Mutations in a minibinder against prophage pi1 protein 28

The target was prophage pi1 protein 28.

Target sequence: MDKVSTYERPKRTNAPMIKRAEKKEINMLSETKIRRNIETIEQKTCRLKNVIHAIKRQTELVELLEDKLQSGEIKKTDKFGAELTDRFSFFESNFNIPVGTLISLLKDNIEGNTTIASELVAKLGIEVE

Starting minibinder sequence: MTERERKEEKLRRKMEALLQAKEDGRLTKEDIREVFKAAQELLDEDSPEGRKAYRALLNIIFQ

Co-folded model of the target and the binder:
Amino acid sequence: MDKVSTYERPKRTNAPMIKRAEKKEINMLSETKIRRNIETIEQKTCRLKNVIHAIKRQTELVELLEDKLQSGEIKKTDKFGAELTDRFSFFESNFNIPVGTLISLLKDNIEGNTTIASELVAKLGIEVE
Amino acid sequence: MTERERKEEKLRRKMEALLQAKEDGRLTKEDIREVFKAAQELLDEDSPEGRKAYRALLNIIFQ
């Protein structure tokens, strides 16, 4: 080859001022819609993260309590408190919840949160096959 | 108005205050404790409102 040819097409293409102004208007409308969609996605993503975290931690507590029930360390009528777990201490001295009732509430909540998570995953278009 | 309905209204008001405080970034342990106390009064009466409040509190605690 006798020359390196970077022959350019005229890129200052044929965008007259009028078409440029119209393109700006369309971009402004499109940008506003995109920004609203981003805000919605961020809100749903934040909620999904919180719901998944809640499912995980509530499941951990159920498993801990059920292990202690199976071993005989506690009974369903015992009151939930710091001595049963070391991770939830700031509530236990002031609140008497029977372990059996707490497990029931946790399981109901896990089921509900799982449904909410599934709905959010679908709305966000996330692949979960 | 029944005693149960009064307890449910009290719980509803405290839950609304707690959720507002959480949105404002000023949620405190006392706010949570007050809702737990109100919900506990209803749990002995097998109130669906009390159970719903406990579910909401568990989600806040476990975040």

All structures and binding effects described here were computed, and none was measured.

The first design carried p.Arg51Val in binder helix 3 and was predicted to bind worse than the start. Neither binder could be placed reliably on the target, so no contact explained the cost of replacing a long, charged side chain with a short, branched one. The start remained the running best.

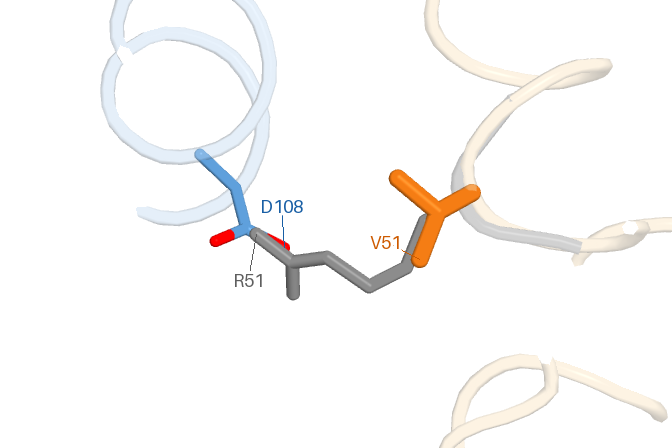
The p.Arg51Val site near target Asp108, with the old binder laid onto the new pose, the old side chain in gray, the new one in orange and the target in blue. Throughout, dashed lines are the polar contacts of just the one model drawn; only those that persist from model to model count as bonds in the text.

With p.Tyr54Arg, a turn further along helix 3, predicted affinity decreased. An aromatic ring gave way to a positive charge, but the binding position stayed too uncertain to say why that mattered. The mutation was dropped.

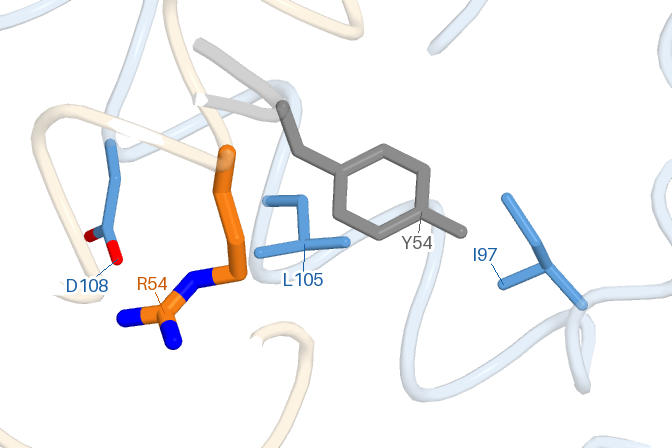
Close-up of p.Tyr54Arg with target Ile97, Leu105 and Asp108.

The helix 3 mutation p.Arg55Lys was predicted to boost binding greatly, and this design became the running best. Where the arginine version had no reliable placement, binder Lys55 lay against target Leu105 and Asn109, formed a salt bridge with target Asp108 and made a backbone hydrogen bond to Asn109. Since both side chains are positive, the difference probably came from shape, with the slimmer lysine fitting where arginine's broad guanidinium group did not.

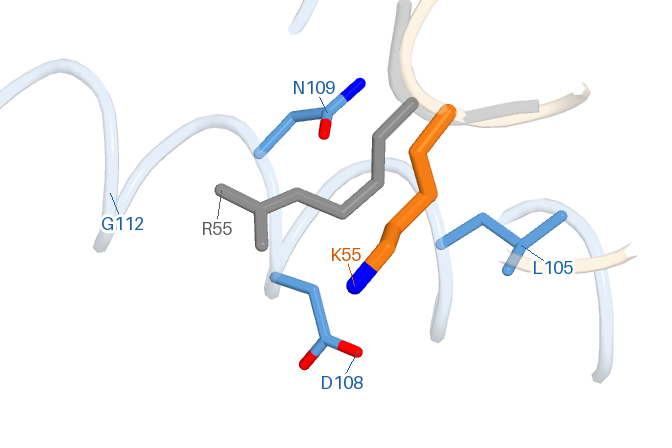
Close-up of p.Arg55Lys with target Leu105, Asp108, Asn109 and Gly112.

Adding p.Glu45Pro in helix 2 left predicted binding about the same. Binder Glu45 had no consistent partner, whereas the proline rested on target Thr101. Elsewhere, binder Gln40 gained a hydrogen bond to the backbone of target Asn94, binder Asp46 gained one to Thr101, and binder Leu58 met target Leu106. These extra contacts brought no clear benefit, and Glu45 was retained.

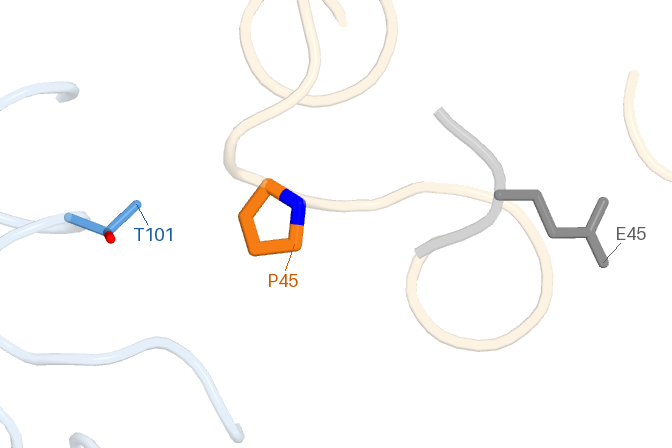
The p.Glu45Pro site and target Thr101, with the old binder overlaid on the new pose.

The modelled interface deteriorated with p.Arg51Leu. In the running best, binder Arg51 hydrogen-bonded to target Ser104, lay against target Leu105 and paired with the negative charge of target Asp108. Leucine preserved only the Leu105 contact. The lost polar interactions probably outweighed new packing between binder Leu58 and target Leu106, and the arginine stayed.

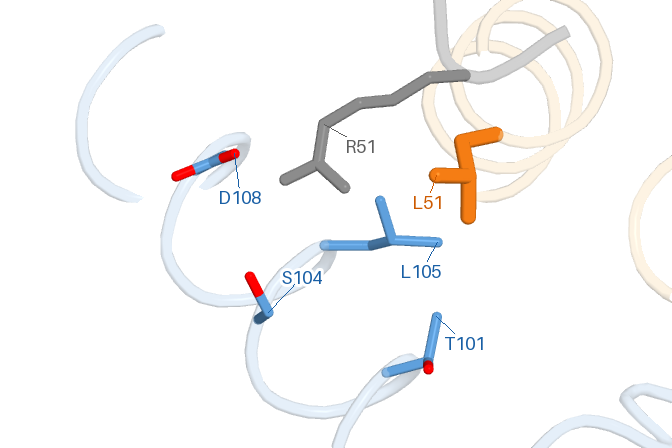
Close-up of p.Arg51Leu with target Thr101, Ser104, Leu105 and Asp108.

At the binder's C-terminus, p.Gln63Ser made little difference to predicted affinity and was not kept. Binder Gln63 had leaned on target Asn50, while the shorter serine only grazed target Asn50, His53 and Ala54. Binder Leu58 also lost its packing against target Leu105. The result suggested that this terminal side chain contributed little.

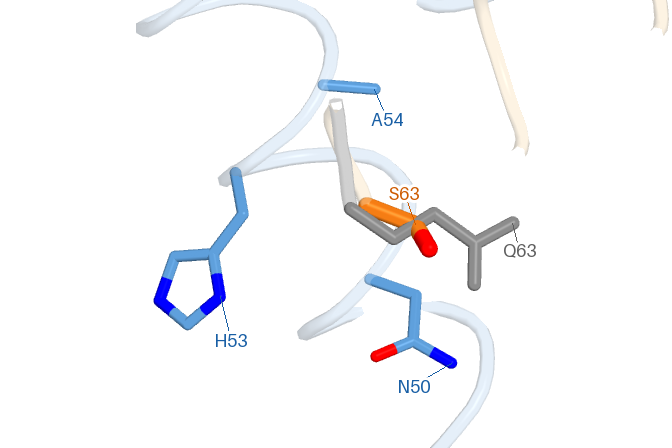
The p.Gln63Ser site beside target Asn50, His53 and Ala54.

The design with p.Ile61Phe, near the end of helix 3, was predicted to bind far worse and was discarded. Binder Ile61 had packed against target Phe91, but the phenylalanine made only a glancing contact with target Phe88. Hydrophobicity alone was apparently insufficient, and the larger, rigid ring may not have fitted the space that isoleucine occupied.

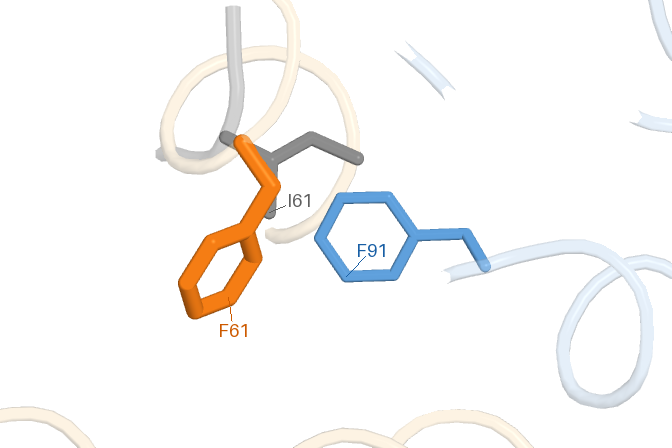
Close-up of p.Ile61Phe with target Phe91.

At the neighboring position, p.Phe62Gln sharply decreased predicted affinity. The ring of binder Phe62 had sat against target Arg57, Gln58, Leu61, Phe88 and Phe91. The glutamine made only a backbone hydrogen bond to target Arg87, and the binder shifted. Binder Phe36 picked up target Ser93, and binder Leu43 picked up target Phe95 and Thr101, but binder Arg51 lost its hydrogen bond to target Ser104 and binder Lys55 lost its hold on target Asn109. A polar amide seemed unable to anchor the helix in this largely nonpolar patch, and Phe62 was retained.

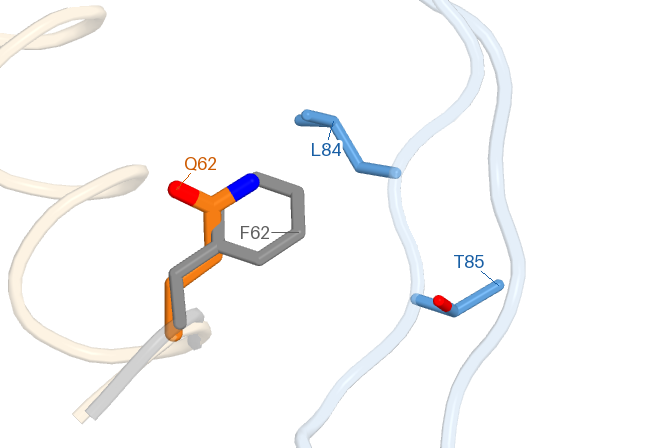
The p.Phe62Gln site with target Leu84 and Thr85, the old binder superimposed on the new pose.

In helix 3, p.Asn59Leu was predicted to diminish binding severely. Binder Asn59 had hydrogen-bonded to target Gln58, Asn109 and Asn113 while also packing against Asn109. Leucine is similar in size, but its side chain cannot form hydrogen bonds, which plausibly explained why this design no longer docked in a well-defined way. It was not carried forward.

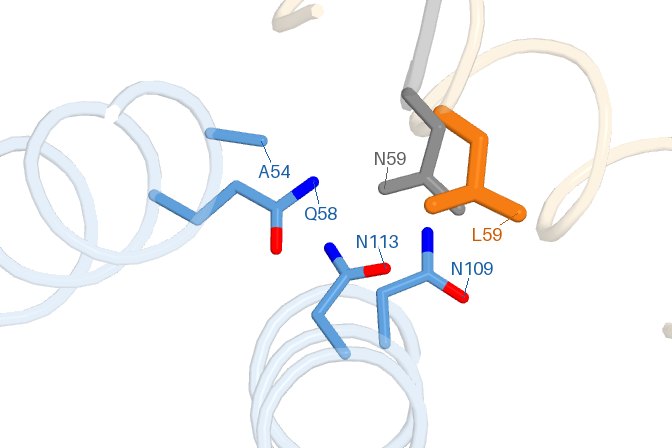
Close-up of p.Asn59Leu with target Ala54, Gln58, Asn109 and Asn113.

At the same site, p.Asn59Tyr gave a design predicted to bind much worse, again without a dependable placement. Tyrosine can form hydrogen bonds, but its hydroxyl sits at the far end of a bulky ring. Together with the leucine result, this suggested that the target's cluster of amides needed a partner both small and polar. Asn59 stayed.

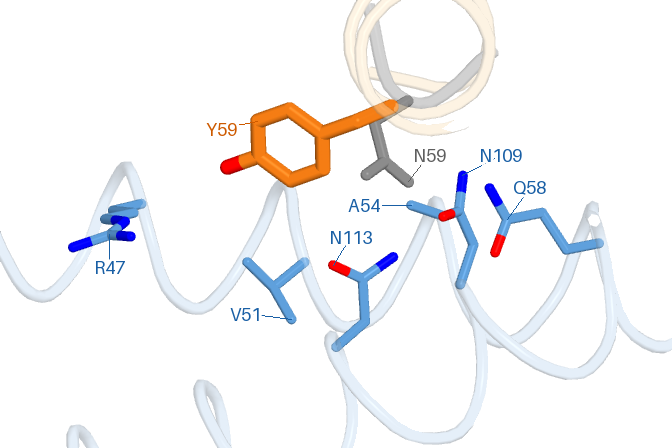
Close-up of p.Asn59Tyr with target Arg47, Val51, Ala54, Gln58, Asn109 and Asn113.

With p.Gln40Ala in helix 2, the modelled interface improved. Binder Gln40 had hydrogen-bonded to the backbone of target Asn96, whereas alanine merely brushed target Asn96 and Ile97. Binder Tyr54 gained a hydrogen bond to the backbone of target Phe95, binder Leu58 exchanged target Leu105 for Leu106, and binder Ile32 lost its packing against target Phe90. The smaller side chain may have let this target loop settle against the binder, and alanine's preference for helices may also have helped. The running best now carried p.Gln40Ala + p.Arg55Lys.

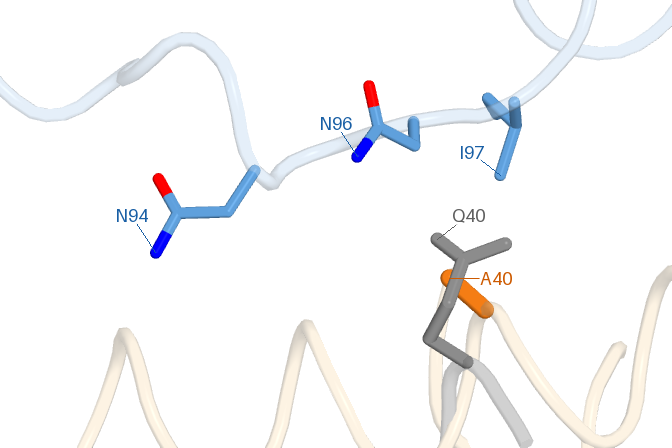
The p.Gln40Ala site beside target Asn94, Asn96 and Ile97.

On that background, p.Lys55Ile caused a large decrease in predicted affinity. Isoleucine still packed against target Leu105 and Asn109, but lacked the salt bridge to target Asp108 and the backbone hydrogen bond to Asn109. Binder Arg51 lost its bond to target Ser104 and binder Asn59 its packing against Asn109, although binder Phe62 gained target Ala54. Given the earlier arginine result, the site appeared to favor a positive charge on a slender chain, and lysine was kept.

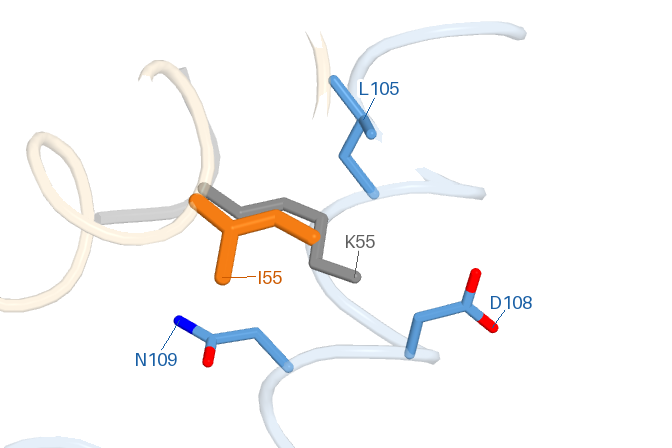
Close-up of p.Lys55Ile with target Leu105, Asp108 and Asn109.

The mutation p.Arg51Asn was predicted to diminish binding greatly and was rejected. Asparagine made neither of arginine's polar contacts with target Ser104 and Asp108, and scarcely reached target Leu105. Binder Tyr54 also lost its hydrogen bond to target Phe95, and binder Asn59 its packing against target Asn109. Valine, leucine and asparagine had all fallen short here, pointing to a need for arginine's reach and charge.

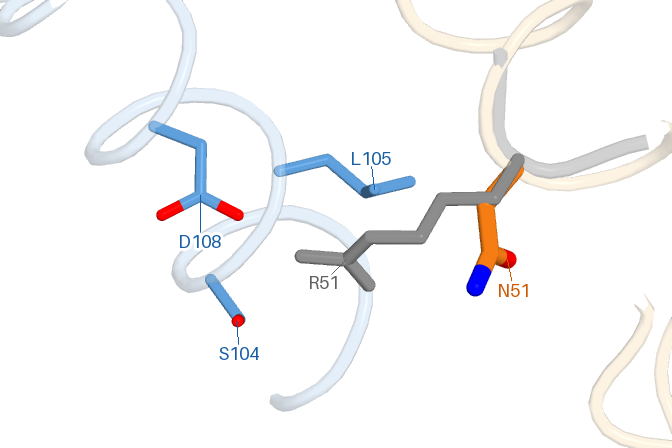
Close-up of p.Arg51Asn with target Ser104, Leu105 and Asp108.

Predicted binding held roughly steady with p.Tyr54Phe. Removing the hydroxyl removed the hydrogen bond to the backbone of target Phe95, but the ring stayed against target Ile97 and Leu105 and now packed against Phe95 too. Binder Asn59 lost its packing against target Asn109. The hydrogen bond thus seemed dispensable, or was offset by the added ring contact. The running best kept Tyr54.

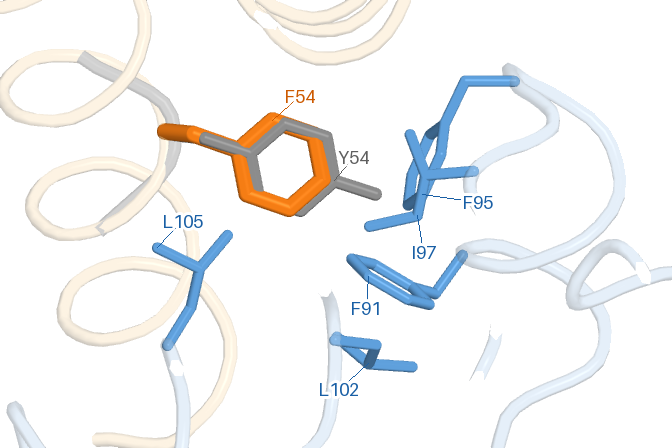
The p.Tyr54Phe site among target Phe91, Phe95, Ile97, Leu102 and Leu105.

The design carrying p.Lys29Leu in helix 2 was predicted to bind worse and was set aside. Binder Lys29 had no persistent target contact, and leucine only skimmed target Phe90. The hydrogen bond from binder Tyr54 to target Phe95 and the packing of binder Asn59 against target Asn109 disappeared. The previous design had lost both without penalty, so the contacts did not readily explain this result.

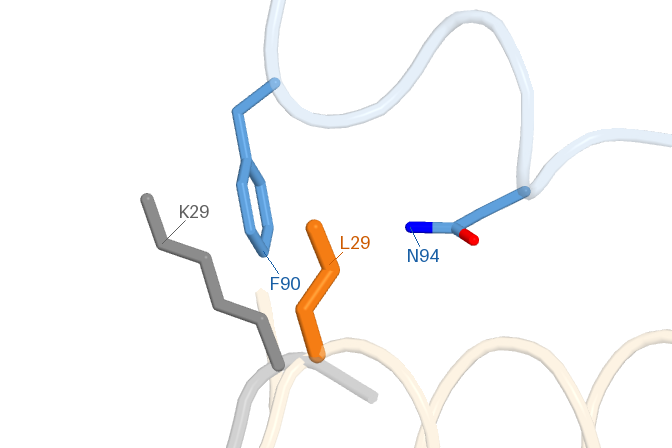
Close-up of p.Lys29Leu with target Phe90 and Asn94.

With p.Phe62Met, predicted affinity was essentially unchanged. Methionine covered the same target residues as the ring, Arg57, Gln58, Leu61 and Phe88, although binder Asn59 again lost its packing against target Asn109. Set beside the glutamine result, this implied that the position needed hydrophobic bulk but not necessarily an aromatic ring. Phe62 remained in the running best.

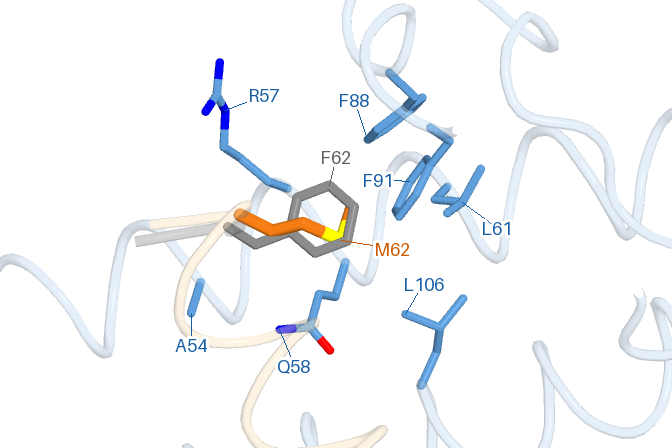
The p.Phe62Met site among target Ala54, Arg57, Gln58, Leu61, Phe88, Phe91 and Leu106.

The mutation p.Tyr54Met had little effect on predicted binding and was not adopted. Methionine kept the contact with target Leu105 but gave up those with target Phe95 and Ile97. Binder Leu43 moved from target Ile97 to Thr101, and binder Leu58 from target Leu106 to Leu105. Position 54 seemed to accept several large, mostly nonpolar side chains, whereas charged arginine had fared worse in the uncertainly placed starting design.

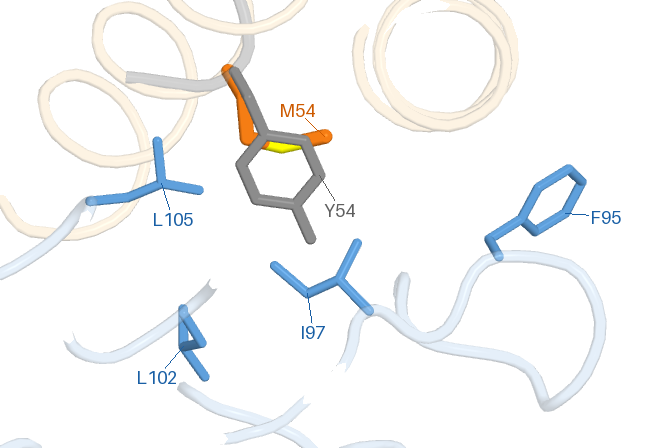
Close-up of p.Tyr54Met with target Phe95, Ile97, Leu102 and Leu105.

After p.Leu58Met in helix 3, the modelled interface deteriorated drastically. Binder Leu58 had nestled against target Leu102 and Leu106, while the methionine design could not be positioned with confidence. Both residues are hydrophobic, so this patch probably depended on leucine's branched shape, which a longer, more flexible chain did not reproduce. Leucine was retained.

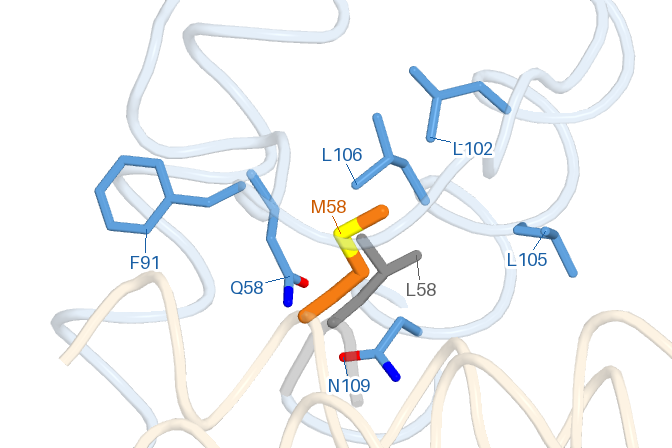
Close-up of p.Leu58Met with target Gln58, Phe91, Leu102, Leu105, Leu106 and Asn109.

The best design overall was p.Gln40Ala + p.Arg55Lys. It had a confidently modelled interface and was predicted to bind far better than the start.

Final sequence: MTERERKEEKLRRKMEALLQAKEDGRLTKEDIREVFKAAAELLDEDSPEGRKAYKALLNIIFQ

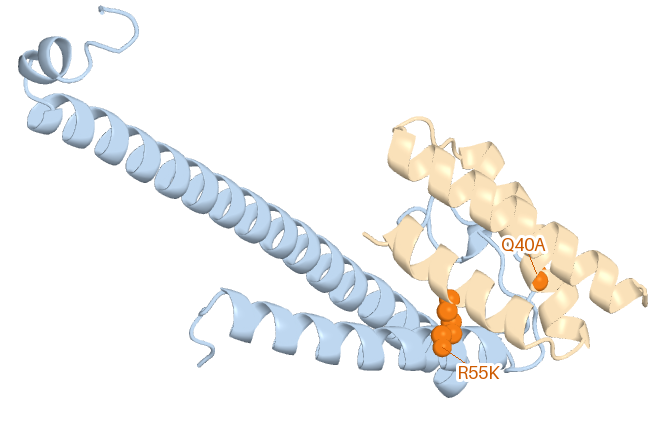
The whole final complex, with the target in pale blue, the binder in pale orange and the side chains changed by p.Gln40Ala + p.Arg55Lys as orange spheres.

Against this target, the predictions favored an interface carried mainly by binder helix 3. On its polar side, they favored Arg51 and Lys55 paired with target Asp108, and the small amide of Asn59 among target Gln58, Asn109 and Asn113. On its nonpolar side, they favored leucine at 58 against target Leu102 and Leu106, isoleucine at 61 beside target Phe90 or Phe91, phenylalanine or methionine at 62, and tyrosine, phenylalanine or methionine at 54. In helix 2, alanine was preferred to glutamine at 40, next to the target's loop. Binder Arg33 formed a salt bridge with target Glu92, and binder Phe36 and Leu43 packed against target Phe95 and Ile97, respectively, but their importance went untested. Binder positions 45 and 63 tolerated the substitutions tried.

The predictions argued against uncharged replacements at binder position 51, arginine at 54, arginine or isoleucine at 55, nonpolar or bulky residues at 59, a polar amide at 62 and leucine at 29. They also disfavored methionine at 58 and phenylalanine at 61, where side-chain shape appeared to matter even when hydrophobic character was preserved.